# Mutating a minibinder against a YgiT-type zinc finger protein

The target was a bacterial YgiT-type zinc finger domain-containing protein, or possibly one domain of it.

Target sequence: MKITKSHNLCPLCGGTKKKGKTIFAVDLGFGVVVVREVPATVCSQCGADWIGDSVAKKLEKIVEEARKRHNLVEVMSLSK

Starting binder, a 68-residue helical minibinder: RRLNRENLEEVLRDLSSKGEISERWRRAIERAVEEGDDDLVEELLRQIGYRQGSFRAAEELIRLVFPN

Co-folded model of the target and the binder:
């Protein structure tokens, strides 16, 4: 089974993964940052989501900037 | 590269104790190990690290499980 191509089948349940969006949230202790409209592949059967490397790098930068601001809550969207 | 089973068991135990891995993800990793699919093990660990909010966390998980 072709998990090495990963874009088509979910390794958790065998369902079909399709392009979609997810919500990414990180608890920073002093606050929380939520990022909506995150590109991901999402399993149509079980809802597991998979984030690509380039998106993960963007999210890491967002989290690091939020850590500097020390707000109690930040909610933003990758989609504009 | 070579999967270190002892290190993997420790990583999975630590993630479970912190509530940082769901049972579904743990079972998926264990199945991939049983099937010898090291590439899938690596990808699953990478996704767990991304959800901890850092590219570096993903690299550290992979390095612990595939130390050579």
């Amino acid at each position: 089974m072709k998990i090495t191509k990963s874009h088509n089948l979910c390794p958790l349940c065998g369902g079909t993964k399709k392009k979609g969006k997810t919500i990414f949230a990180v608890d920073l202790g002093f606050g929380v940052v939520v990022v909506r409209e995150v590109p991901a592949t999402v399993c149509s059967q079980c809802g597991a989501d998979w984030i690509g490397d380039s998106v993960a790098k963007k999210l890491e930068k967002i989290v690091e900037e939020a850590r500097k601001r020390h707000n109690l809550v930040e909610v933003m969207s990758l989609s504009k | 590269r070579r999967l270190n089973r002892e290190n993997l068991e420790e990583v999975l135990r630590d993630l479970s104790s912190k509530g940082e891995i769901s049972e579904r993800w743990r079972r998926a990793i264990e199945r991939a190990v049983e099937e010898g699919d090291d590439d899938l093990v690596e990808e699953l660990l990478r996704q767990i690290g991304y959800r901890q909010g850092s590219f570096r966390a993903a690299e550290e998980l992979i390095r612990l499980v595939f130390p050579n």

The target's site spanned loop residues P11, L12 and C46, the stretch from D49 to I51, neighbouring strand residues F24 and V26, and a helix bearing D53, A56, K57 and E60. Every structure and outcome here was computed, not measured. Each mutant was built on and compared with the template, the best design so far.

## 1. G53A

Binder G53, in a loop, grazed target F24, V26 and E60. Modeling suggested that the binder roughly retained its affinity upon G53A, so the template stayed. Alanine packed against target F24 and V63, apparently fitting without adding much.

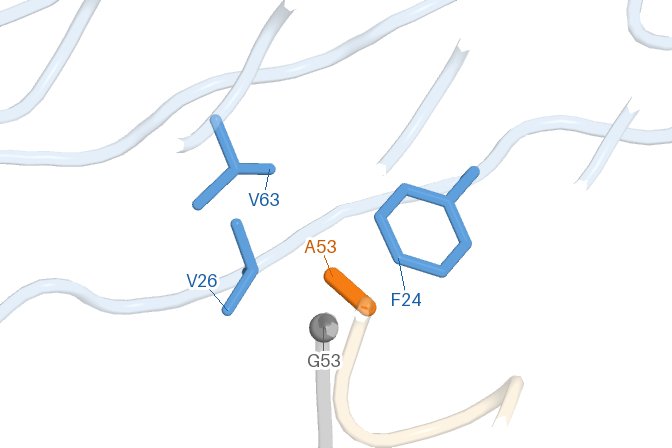
G53A beside target F24, V26 and V63, with the old residue gray, the new one orange and target residues blue. In every panel, a dashed line is a polar contact in that particular model; a bond that most other predictions lack is treated as absent in the text.

## 2. R31F+Q47F

Binder R31 (helix 2) hydrogen-bonded to the target's P11 backbone, while Q47 (helix 3) bonded to its I51 backbone and packed against W50 and I51. With two phenylalanines, the predicted hold was far looser, and both were dropped. No reliable pose emerged. Phenylalanine side chains cannot form those bonds, a plausible cause.

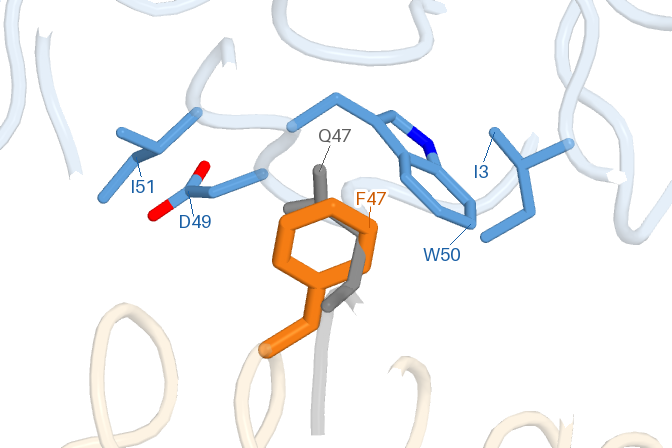
Q47F beside target D49, W50 and I51.

## 3. D14E

Binder D14, in helix 1, had no steady target contact. Should the binder carry D14E, its affinity was expected to hold about steady, and the mutation was not kept. Glutamate preserved the charge and likewise found no partner.

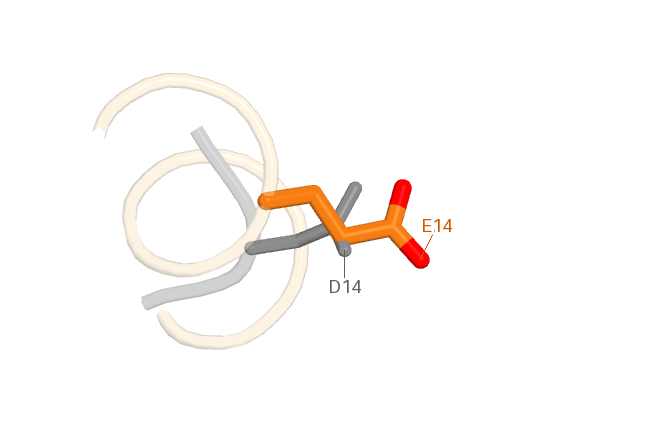
D14E, with no target residue close enough to draw.

## 4. Y50E

Binder Y50, in helix 3, hydrogen-bonded to target D53 and rested against A56. The Y50E mutant underperformed the template in predicted binding and was discarded. Its pose was uncertain. Glutamate probably sacrificed ring packing while bringing a negative charge toward the target's D53.

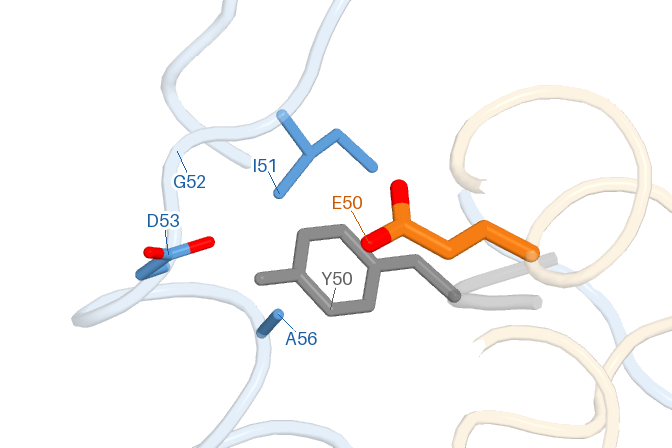
Y50E beside target I51, D53 and A56.

## 5. R51K

Binder R51, in helix 3, formed a salt bridge with target D49 and hydrogen-bonded to its backbone. R51K counted as a predicted upgrade to binding and entered the template. Lysine made the same interactions, so the contacts did not explain the gain.

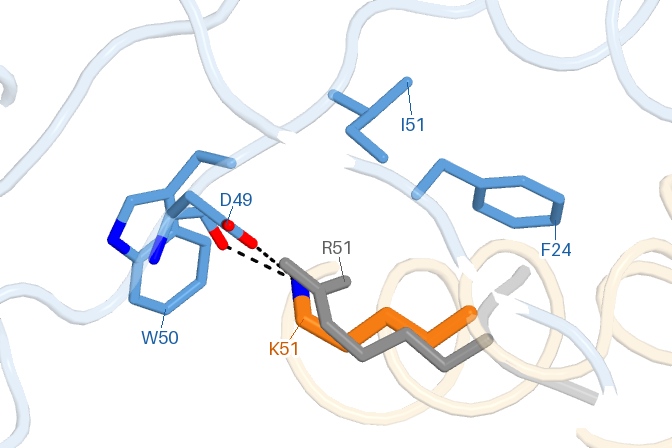
R51K beside target F24, D49, W50 and I51.

## 6. R31L+L44K

Binder R31 bonded to the target's P11 backbone, and L44 (helix 3) lay against target W50. The model estimated that R31L+L44K greatly diminished binding, and the template stood. The binder could not be placed confidently. A lost hydrogen bond, a charge in a hydrophobic contact, or both may have been responsible.

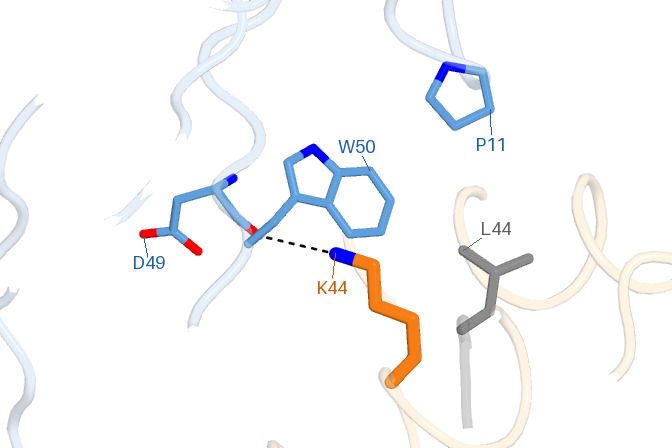
L44K beside target P11, D49 and W50.

## 7. K51L

Binder K51 held target D49 through a salt bridge and a hydrogen bond. Modeling suggested that K51L cost affinity, so lysine stayed. Leucine only brushed target F24, D49 and I51, and binder R24 lost contact with target C46. The position appeared to need the positive charge that lysine and arginine share.

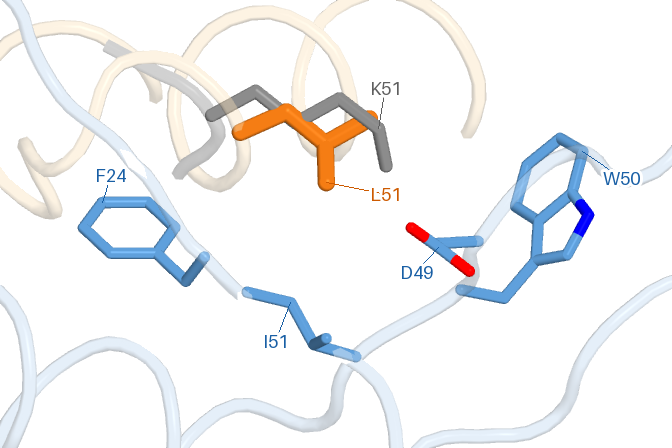
K51L beside target F24, D49, W50 and I51.

## 8. E43F+Q47M

Binder E43 and Q47, both in helix 3, touched target W50, and Q47 also bonded to the target's I51 backbone. The predicted effect of E43F+Q47M was a looser hold, and neither mutation was kept. Both replacements still met W50, and binder L44 reached target P11, but the backbone bond vanished. Packing seemingly could not replace it, although E43F may also have hurt.

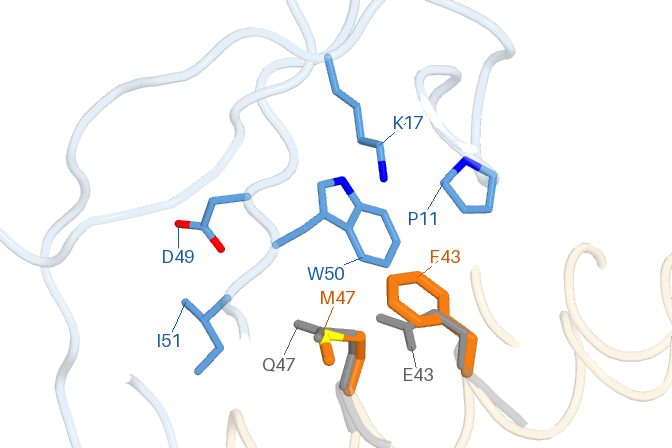
E43F+Q47M beside target P11, D49, W50 and I51.

## 9. S16R+I62V

Binder S16 (helix 1) and I62 (helix 4) made no lasting target contact. With S16R+I62V, affinity was expected to rise, and this mutant became the template. Neither replacement steadily engaged the target, leaving the improvement unexplained.

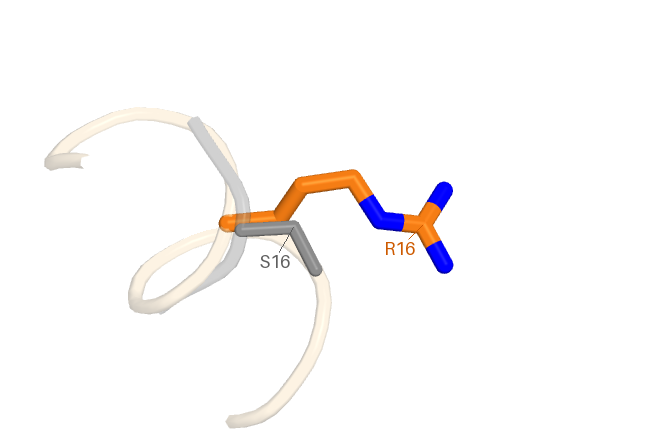
S16R, with no target residue close enough to draw.

## 10. R24M+G53F+F55Y

Binder R24 (helix 2) lay against target L12 and C46, and G53 skimmed target F24, E60 and V63. Binder F55 (helix 4) touched target D53 and K57, with a backbone hydrogen bond to E60. The mutant fell far short of the template in predicted binding and was dropped.

The pose shifted. Binder M24 added target C13, F53 met target F24 and V26, and other contacts appeared, including a salt bridge from binder K18 to target D49. However, Y55 had no steady partner, and binder Y50 lost target D53 and A56. Bulk at binder position 53 may have displaced this end of the interface.

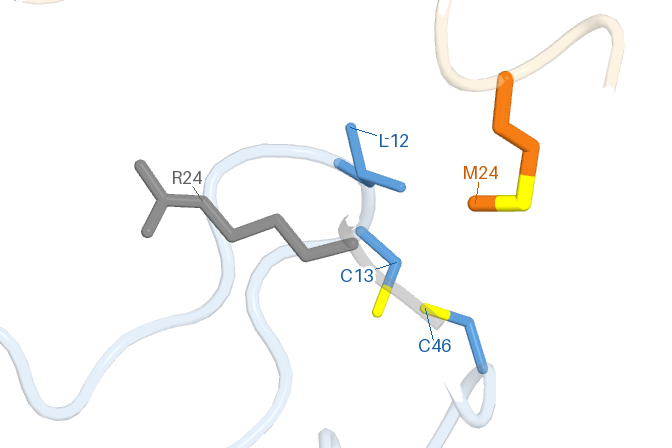
R24M beside target L12, C13 and C46, with the old binder overlaid on the new pose.

## 11. G36V+L40V

Binder G36, in a loop, lacked a steady target contact, while L40 (helix 3) touched target P11. G36V+L40V was roughly neutral for predicted binding and was not carried forward. V36 remained unengaged and V40 still reached P11, suggesting that a smaller hydrophobic side chain sufficed.

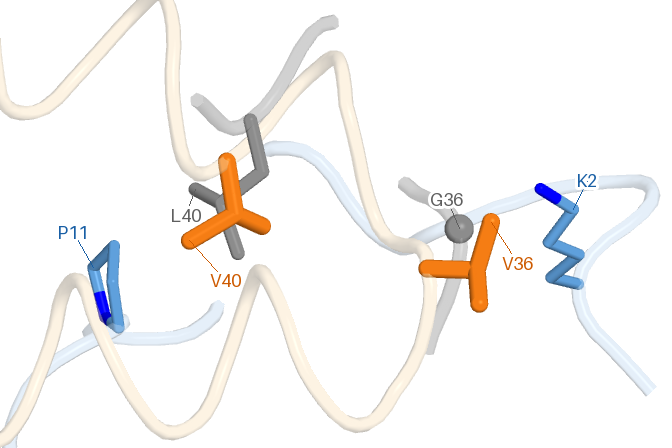
G36V+L40V with target K2 and P11.

## 12. G53L+R56Q

Binder G53 made only glancing contacts, and R56 (helix 4) formed a backbone hydrogen bond to target E60. The model estimated that G53L+R56Q sharply diminished binding, so both were dropped. Q56 kept its bond and some packing appeared nearby, but L53 found no steady partner and binder F55 lost its bond to E60. Leucine may have distorted the loop, though its effect was not isolated.

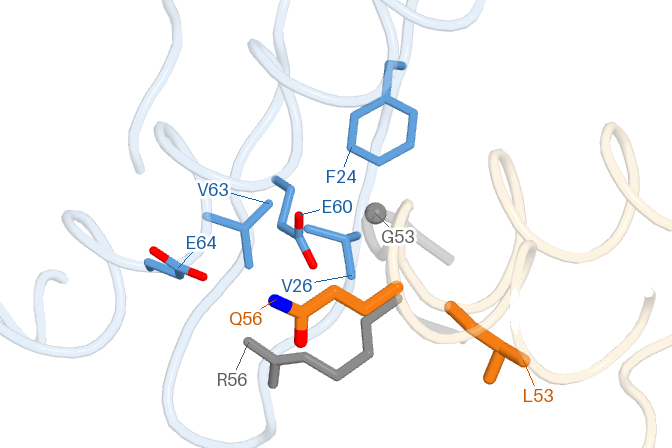
G53L+R56Q beside target F24, V26, E60 and V63.

## 13. R24L+K51R+F55D

Binder R24 touched target L12 and C46, K51 paired with target D49, and F55 engaged target D53, K57 and E60. Modeling suggested a large loss of affinity, and the template was retained. No dependable pose was found. The mutant undid the earlier lysine gain, and aspartate near the target's acidic D53 and E60 probably added repulsion.

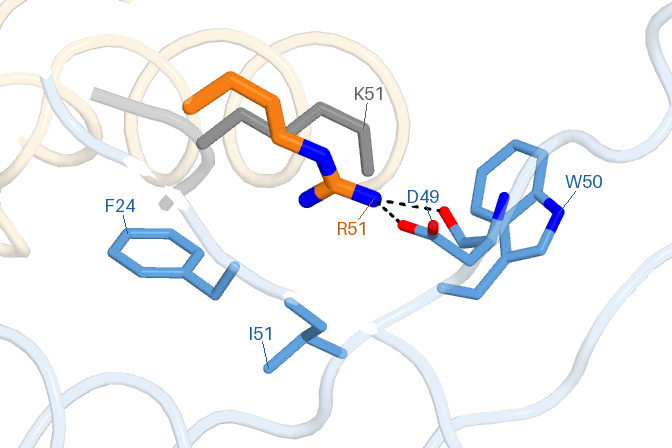
K51R beside target F24, D49, W50 and I51.

## 14. E35N+L40Y+G53R

Binder E35 (helix 2) had no steady partner, L40 touched target P11, and G53 grazed target F24, E60 and V63. The computed hold was much looser, and the mutant was set aside. Y40 added target H7, and binder A28 and L44 reached P11, but R53 made no lasting contact. A large residue at position 53 was again a suspect, though the contacts gave no clear cause.

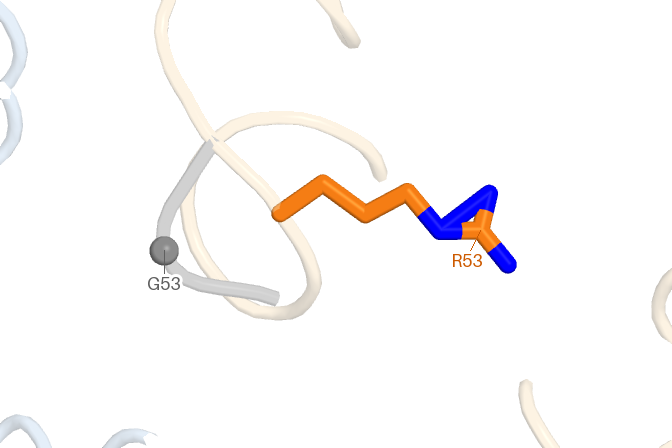
G53R, with the old binder overlaid on the new pose and no target residue close enough to draw.

## 15. Y50M+Q52L

Binder Y50 bonded to target D53 and packed against D53 and A56, while Q52 (helix 3) brushed target V26. With Y50M+Q52L, affinity was expected to fall steeply, so the template stayed. M50 touched target I51 and A56, L52 had no steady contact, and binder R56 lost its bond to target E60. Losing tyrosine's bond to D53 likely contributed.

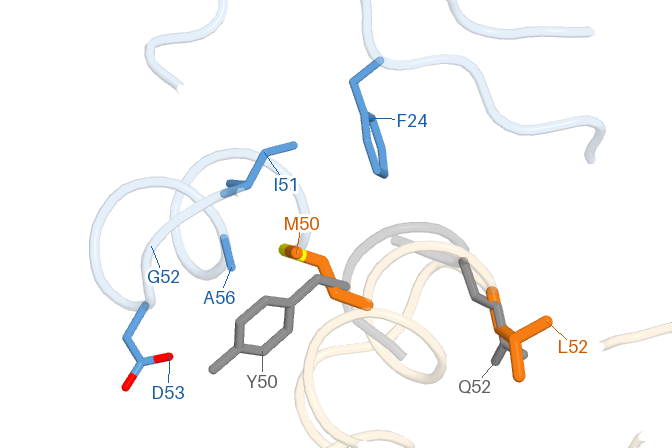
Y50M+Q52L beside target F24, I51, D53 and A56.

## 16. W25M+G49A+F55Y

Binder W25 (helix 2) lay against target L12 and W50, G49 (helix 3) had no steady contact, and F55 engaged target D53, K57 and E60. The mutant outperformed the template in predicted binding and replaced it.

M25 kept only W50, and A49 stayed unengaged. Y55 preserved the phenylalanine's contacts and added packing against target A56 and E60. Binder L44 gained target P11, and K51 settled against target D49 and I51. Broader coverage of the target helix may have helped, as may alanine stabilizing helix 3. No mutation could be credited alone, and F55Y had also appeared in a large predicted loss.

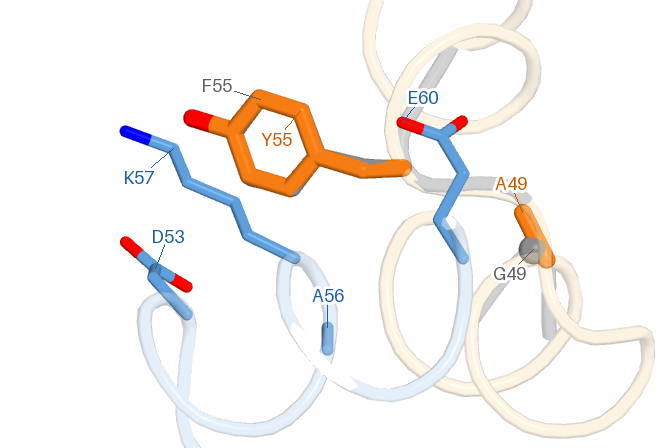
G49A+F55Y beside target D53, A56, K57 and E60.

## 17. Q47W

Binder Q47 touched target W50 and bonded to the I51 backbone. Q47W amounted to a major predicted downgrade and was discarded. Tryptophan kept W50 but bonded to the target's D49 backbone instead. Although binder M25 gained target L12, binder K51 lost its own bond to that backbone and its packing against D49 and I51. The large ring probably crowded the lysine.

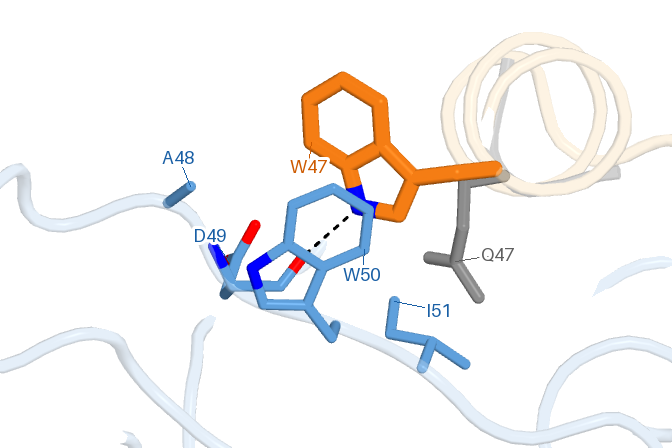
Q47W beside target A48, D49, W50 and I51.

## 18. R31A+L40A+Y50F

Binder R31 and L40 engaged target P11, and Y50 held target D53 and A56. The model estimated that these mutations greatly diminished binding, and none was kept. No trustworthy pose remained. Removing two hydrogen-bonding groups and trimming a leucine plausibly weakened both ends of the interface.

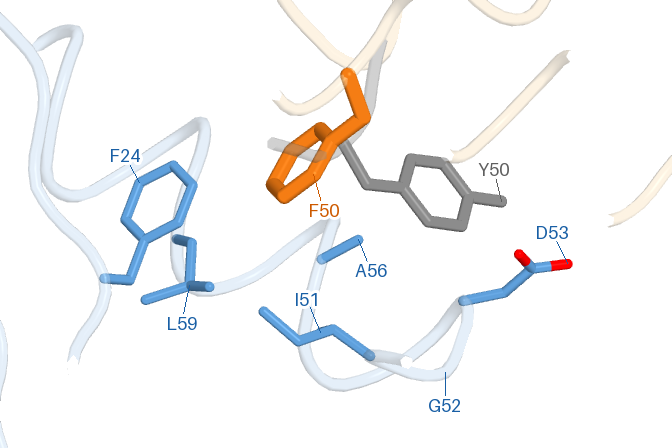
Y50F beside target F24, I51, D53 and A56.

## The best design and what the predictions favored

Mutant 16 was the overall best, carrying S16R+W25M+G49A+R51K+F55Y+I62V relative to the start. Its predicted binding was far better than the starting binder's, and its interface was modelled with confidence.

Final sequence: RRLNRENLEEVLRDLRSKGEISERMRRAIERAVEEGDDDLVEELLRQIAYKQGSYRAAEELVRLVFPN

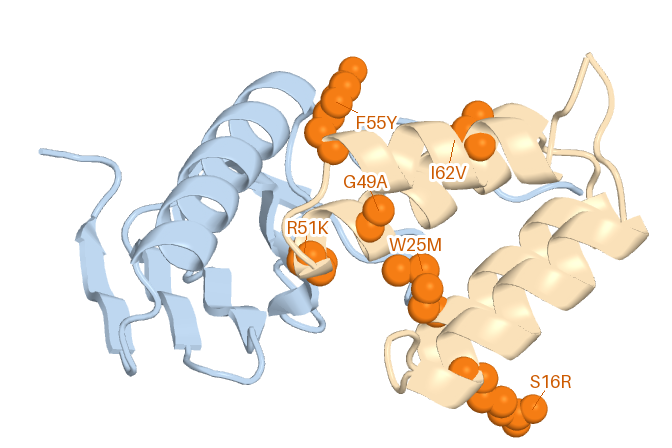
The final complex, with the target pale blue, the binder pale orange and side chains that differ from the start as orange spheres.

The predictions favored three polar anchors on binder helix 3: glutamine at 47 for the target's I51 backbone, tyrosine at 50 for its D53 and A56, and a positive charge at 51, preferably lysine, for its D49.

Around these, they favored hydrophobic side chains at binder positions 25, 40 and 44 over target P11 and W50, and an aromatic ring at 55 along the target helix, where binder 55 and 56 made backbone hydrogen bonds to E60. Binder R24 against target L12 and C46, and R31 at the target's P11 backbone, completed the interface. These surrounding preferences were less certain because they came from combined mutations.

The predictions disfavored hydrophobic replacements for the anchors and glutamate at binder position 50. In combinations, they also disfavored aspartate at 55, lysine at 44, loss of R31, and bulky residues at 53, where glycine or alanine fitted.